Designing a minibinder against a putative restriction endonuclease domain

The target was a putative restriction endonuclease domain-containing protein from the cyanobacterial group Oscillatoriophycideae. Its binding site combined the exposed edge of a β-strand with neighboring helices and loops.

Target sequence: MLQTPTTPESQTLLLELPTSIALSVTPEQFTALAAANRDLRLERTSQGELIVNPPAGWETGEQNWKIAGELYLWWRNTGEIGKVFDSSTGFTLPNGAIRSPDASWVSQNRWEALTPEDKITFPKICPDFVVVYNQQSRQDLSNQLQNAFT

Starting binder, 76 residues: MKEKFPKRGFIFVNNPEDALIWLEVAKEEPPLSKKDLELLKSAWERIKEKLKGEGIPVYALMDEDYEELKKKFSNQ

All structures were computed, and every statement about binding rests on a prediction for the modeled interface rather than a measurement.

In the starting model, the binder's first strand paired with the target's strand from Asp128 to Val132. Its first helix lay against target Leu93, Arg99 and Cys126, and its second against target Glu70, Trp74 and Phe129. Each mutant carried one or more swaps in the binder and was compared with the baseline, the best design up to that point.

The I21S mutant was predicted to bind as well as the baseline. Binder Ile21, in the first helix, had only grazed target Arg99, and serine made similarly faint contact with target Asn95 and Arg99. Shortening the side chain apparently sacrificed little.

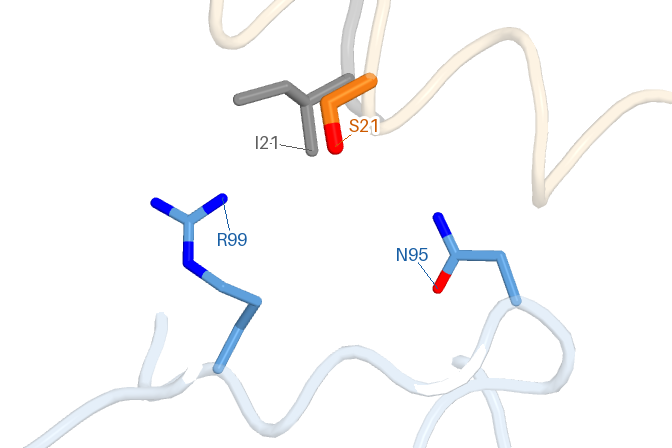
The I21S swap near target Asn95 and Arg99, with the old side chain gray, the new one orange and target residues blue. In every panel, a dashed line is a polar contact in that particular model; some don't hold up in repeat predictions, and the text doesn't count them.

For N14T, V25A and L39I together, the computed result was parity with the baseline. Thr14, just after the binder's first strand, lost a backbone hydrogen bond to target Val132, and Ala25 kept only target Leu93 among valine's partners. Ile39, in the second helix, moved from target Thr78 and Ile81 to Trp74 and Trp105. The swaps were not kept.

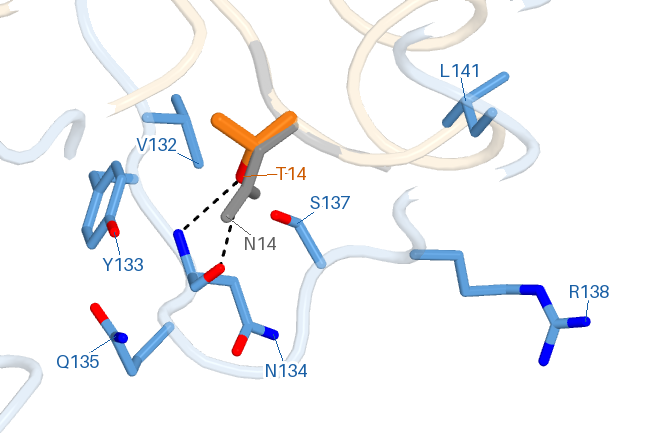
The N14T swap beside target Val132, Tyr133 and Asn134.

With D36R in place, predicted binding was weaker. Binder Asp36, in the second helix, had hydrogen-bonded to target Ser107, whereas arginine merely rested against it. A long, positive side chain may have suited this spot less well than a short, acidic one.

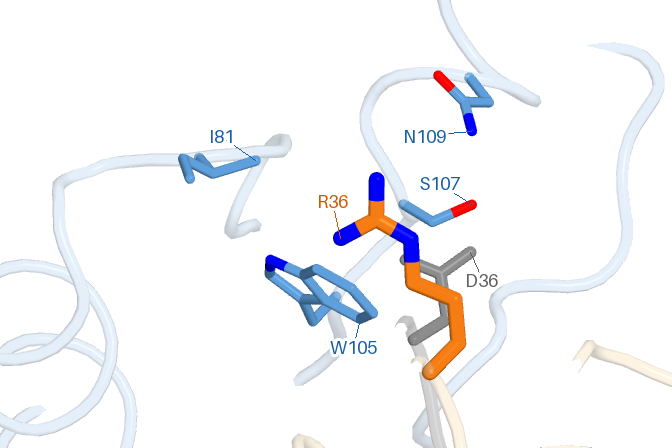
The D36R swap near target Trp105 and Ser107.

Following N14Y, G55D and I56V, the modeled complex was equally stable. Binder Tyr14 kept the backbone bond to target Val132 but lost contact with Tyr133 and Asn134. In the loop after the second helix, Asp55 formed a salt bridge with target Arg138 and Val56 reached target Tyr133. Gains and losses may have canceled, and the baseline stood.

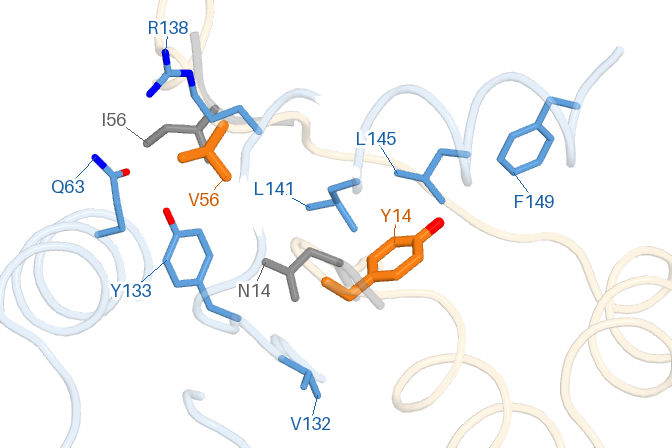
The N14Y and I56V swaps with target Gln63, Val132 and Tyr133.

The combination of F12L, V13A and E28M was predicted to be beneficial. Binder Leu12 preserved the strand pairing while exchanging contact with target Phe129 for Ile67, and Ala13 largely withdrew from target Val132. In the first helix, Glu28 had lacked a steady partner, but methionine packed against target Pro94 and Asn95. That added packing was a plausible contributor, although no swap was tested alone. This mutant became the baseline.

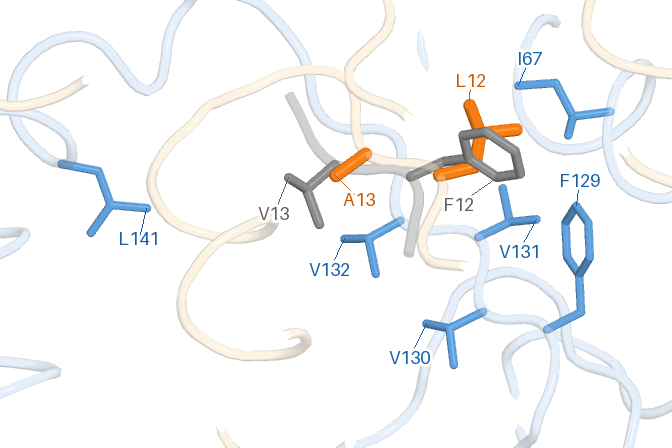
The F12L and V13A swaps with target Ile67, Phe129, Val131 and Val132.

Modeling suggested that the binder's affinity was unchanged by G9Q and A13S. Where glycine and alanine had made little contact, Gln9 and Ser13 hydrogen-bonded to the backbone of target Pro127 and Val132, respectively. Such bonds often just replace bonds to water, which could explain why neither swap earned a place.

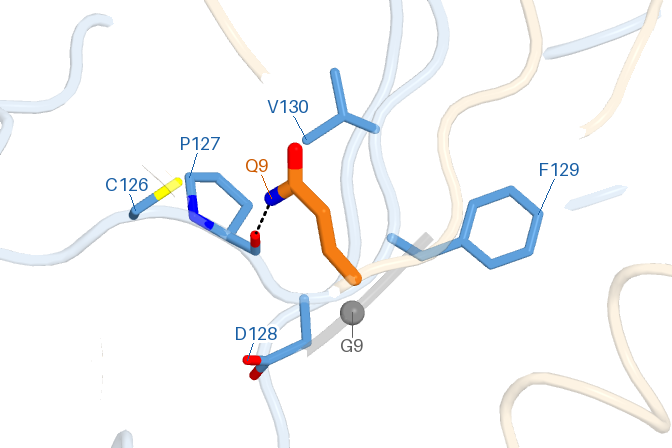
The G9Q swap beside target Pro127 and Asp128.

The W44Y mutant was a stronger predicted binder and became the baseline. In the binder's second helix, both tryptophan and tyrosine only brushed target Phe129, so direct contact did not explain the gain. The smaller ring may have let the helix settle differently, since binder Asp36 now lay against target Trp105. Asp36 also lost its bond to target Ser107, suggesting that this bond alone had not accounted for the D36R result.

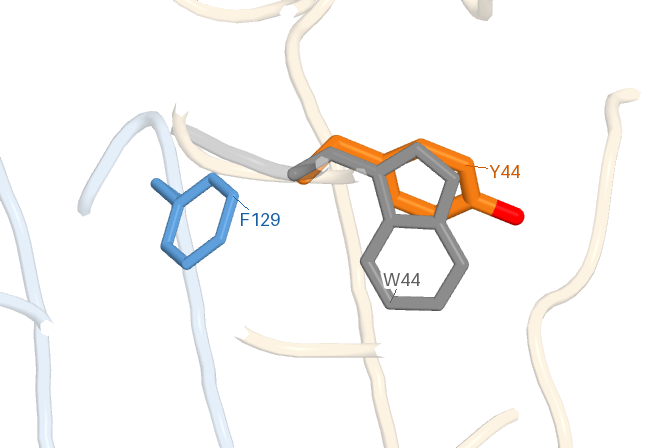
The W44Y swap near target Phe129.

For V25A with A26Q, the computed result was a gain over the baseline. Binder Ala25 gave up target Pro94 but held Leu93 and Cys126. Ala26 had scarcely reached target Cys126, whereas glutamine packed against it and hydrogen-bonded to the backbone of Pro127 and Asp128. The binder also shifted on the target, so the benefit may have come from a better overall seating. Both swaps were carried forward.

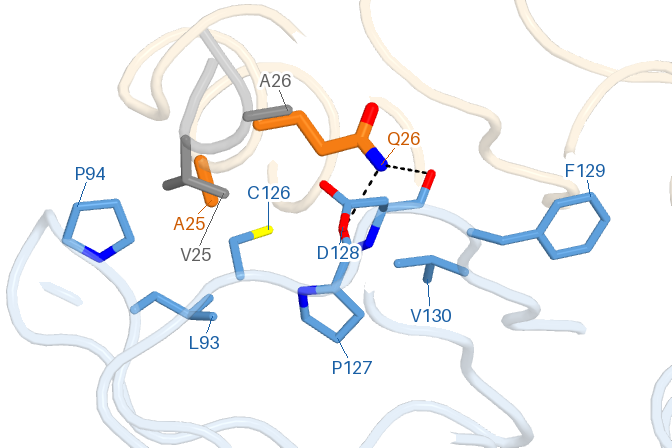
The V25A and A26Q swaps with target Leu93, Cys126, Pro127 and Asp128.

With W22Y and E29M in place, predicted binding was about the same. Tyr22, in the binder's first helix, covered most of tryptophan's patch, losing only target Cys126. In the following loop, Met29 gave up a salt bridge to target Arg110 but packed against Arg110, Ile125 and Cys126. Nonpolar contact may have compensated for the lost charge pair. The baseline was unchanged.

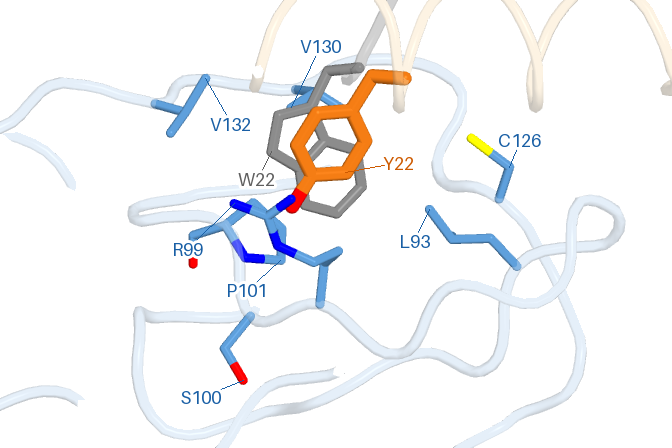
The W22Y swap among target Leu93, Arg99, Pro101 and Val130.

Following I21E, E29M and F73L, the modeled complex was more stable. Binder Ile21 had touched only target Arg99. Glutamate formed a salt bridge with that arginine, hydrogen-bonded to target Ser46 and Asn95, and packed against Thr45 and Ala97. Met29 again traded its salt bridge for packing, and Leu73, in the third helix, grazed target Leu145. Glu21 made the most visible difference, but its contribution was not isolated. All three swaps entered the baseline.

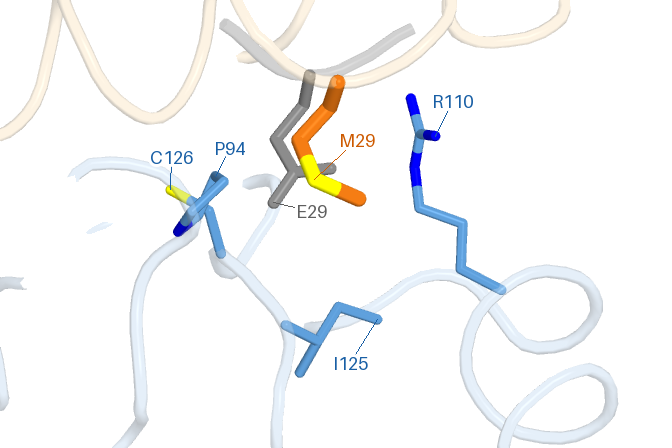
The E29M swap with target Arg110, Ile125 and Cys126.

The I47L swap was predicted to be detrimental. Binder Ile47, in the second helix, packed against target Glu70, Leu71, Phe129 and Val131, and leucine no longer reached Val131. Because the two side chains are isomers, the loss pointed to shape: branching close to the backbone seemed to fit this hydrophobic patch better.

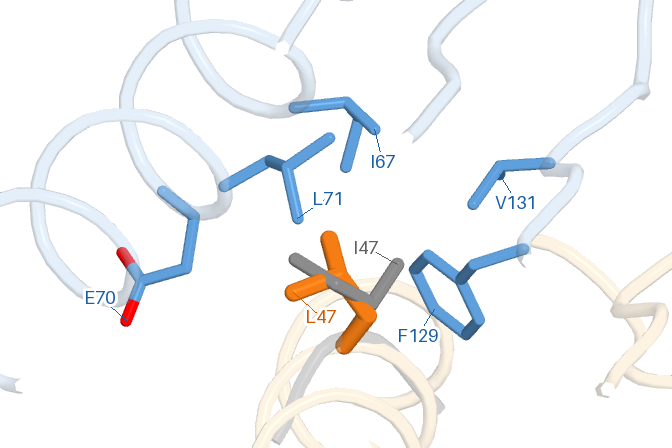
The I47L swap with target Leu71, Phe129 and Val131.

Modeling suggested that the binder lost affinity upon D36Y, L40E and Y44F. Binder Tyr36 added contacts with target Ser107 and Asn109, and Phe44 stayed against target Phe129. Glu40, however, lost leucine's contact with Phe129 and placed a negative charge near target Asp128. Repulsion was a likely cause, though the other swaps could have contributed.

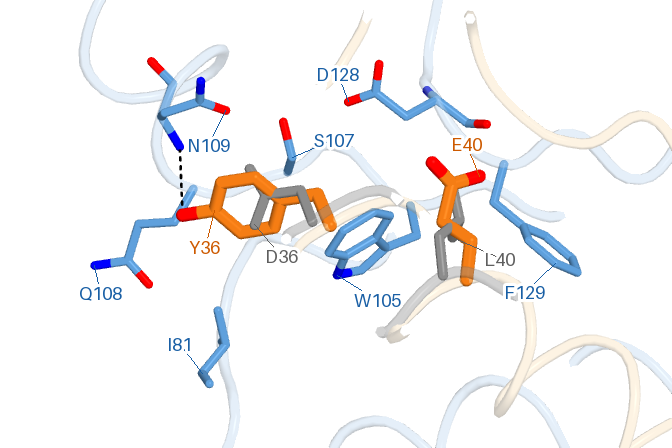
The L40E and D36Y swaps with target Trp105, Ser107, Asp128 and Phe129.

The G9R, R46H and E68W mutant was a far weaker predicted binder. Binder Arg9 found no steady partner, His46 replaced a salt bridge to target Glu70 with hydrogen bonds, and Trp68, in the third helix, touched target Ala148 instead of Phe149. Binder Phe10 also lost its backbone bond to target Asp128. The missing charge pair and frayed strand may both have mattered.

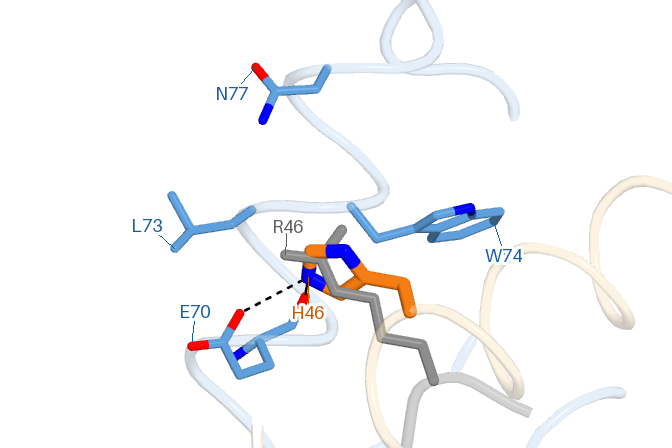
The R46H swap beside target Glu70 and Trp74.

For D18Y, A43W and V58L, the computed result was parity, so none was kept. Binder Tyr18 exchanged a salt bridge with target Arg99 for packing on Val132 and Gln135. Trp43 extended alanine's reach to target Glu70 and Leu71, and Leu58 met target Ile67 and Tyr133. The added bulk may have been offset by lost contacts, including that of binder Leu40 with target Phe129.

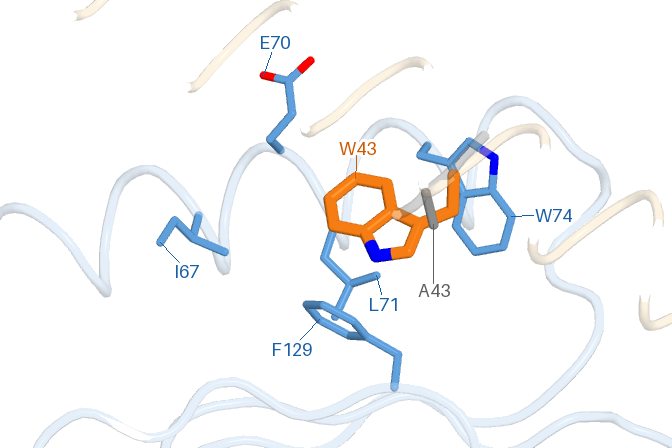
The A43W swap with target Glu70, Leu71, Trp74 and Phe129.

With A25L and L69W in place, predicted binding was weaker. Binder Leu25 gained target Asn95 but lost Pro94 and Cys126, while Trp69 lost leucine's contact with target Phe149. Binder Glu21 also shed some contacts, suggesting that leucine, larger than the alanine or valine used earlier, displaced the first helix. The two swaps were not tested separately.

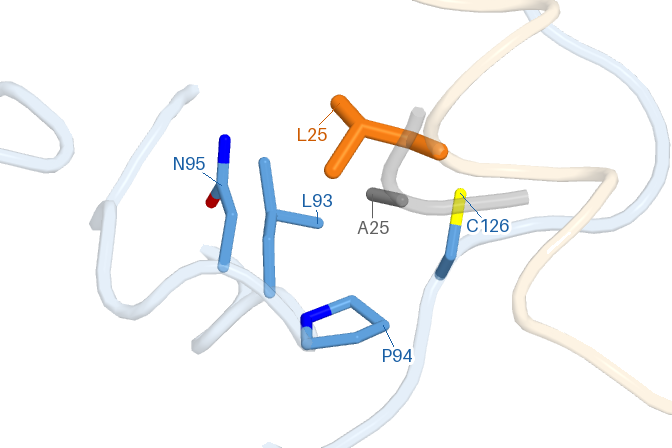
The A25L swap with target Leu93, Pro94, Asn95 and Cys126.

Following N15L, E21M and Y59K, the modeled complex was equally stable. Binder Met21 replaced glutamate's polar network with packing on target Leu93 and Arg99. Leu15 gained firmer contact with target Asn134 and Leu141, while Lys59, in the second strand, kept only target Phe149. The baseline stood, but Glu21 appeared replaceable, at least alongside these swaps.

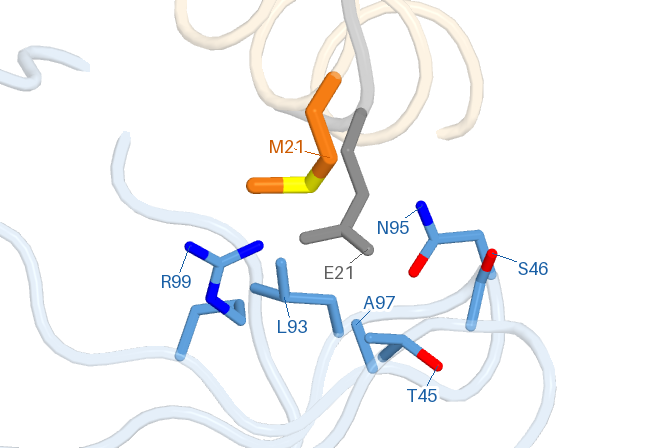
The E21M swap near target Ser46, Leu93 and Arg99.

The combination of Q26L, M29E and L40A was predicted to be inconsequential and was set aside. Binder Leu26 lost glutamine's hydrogen bonds, Glu29 restored the salt bridge to target Arg110, and Ala40 touched only target Trp105. Tolerance of alanine here supported the idea that Glu40 had been troublesome for its charge more than for lost packing.

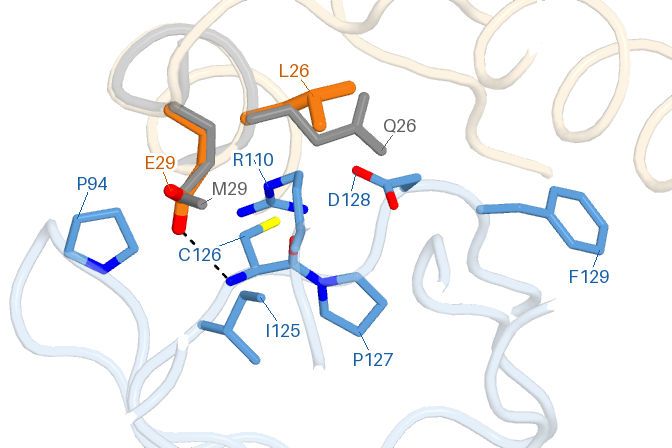
The M29E and Q26L swaps with target Arg110, Cys126, Pro127 and Asp128.

Modeling suggested that the binder lost a great deal of affinity upon F10N, L12E and I47L. Binder Asn10 and Glu12 lost the backbone pairing with the target strand and the packing on target Phe129, Leu47 again missed target Val131, and the binder shifted position. The loss exceeded that of I47L alone, implicating the polar swaps on the strand's hydrophobic face.

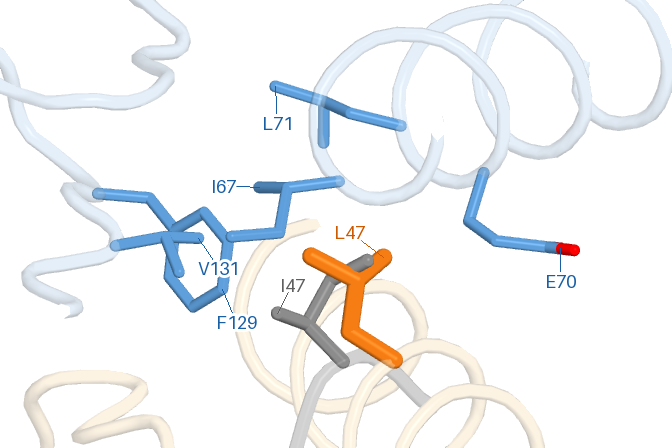
The I47L swap with target Ile67, Leu71, Phe129 and Val131.

The W22Y mutant, tested alone, was predicted to equal the baseline. Binder Tyr22 lost target Pro101, Cys126 and Pro127 but held Leu93, Arg99, Val130 and Val132. The smaller aromatic ring apparently covered enough of the patch, and tryptophan was retained.

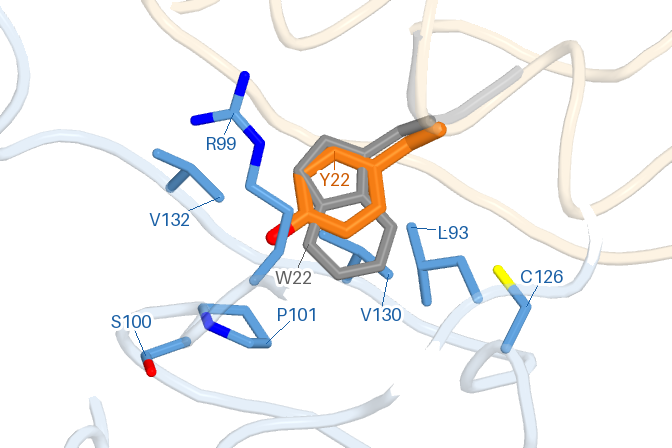
The W22Y swap with target Leu93, Arg99, Val130 and Val132.

The best design overall carried F12L, V13A, I21E, V25A, A26Q, E28M, E29M, W44Y and F73L. It was predicted to bind far better than the starting design, with a confidently modeled interface.

Final binder: MKEKFPKRGFILANNPEDALEWLEAQKMMPPLSKKDLELLKSAYERIKEKLKGEGIPVYALMDEDYEELKKKLSNQ

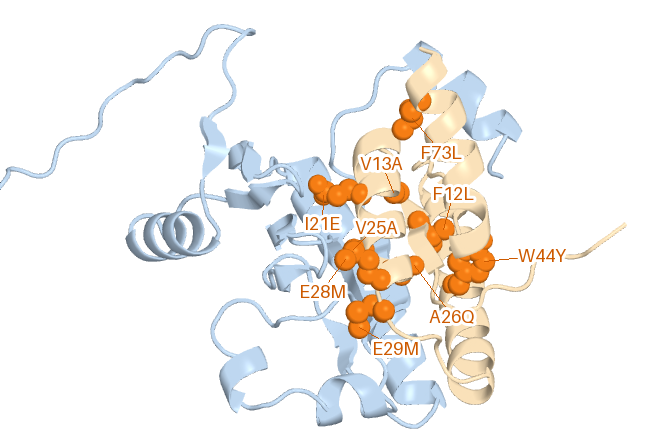
The final complex, with the target pale blue, the binder pale orange and side chains that differ from the start shown as orange spheres.

The predictions favored a binder whose strand paired with target Asp128 to Val132, with hydrophobic side chains at binder positions 10 and 12 and isoleucine at 47 covering target Phe129 and Val131. In the second helix, they favored tyrosine over tryptophan at 44, aspartate over arginine at 36 and, less certainly, Arg46 opposite target Glu70. In the first helix, tryptophan or tyrosine served at 22 and a small residue at 25. Glu21, Gln26 and Met28 each arrived in an improved mutant, but none was shown to be essential, and position 29 accepted glutamate or methionine.

The predictions argued against leucine at 47 and, on evidence from combined swaps, against polar residues at 10 and 12, an acid at 40 beside target Asp128, and added bulk at 25 or in the third helix near target Phe149.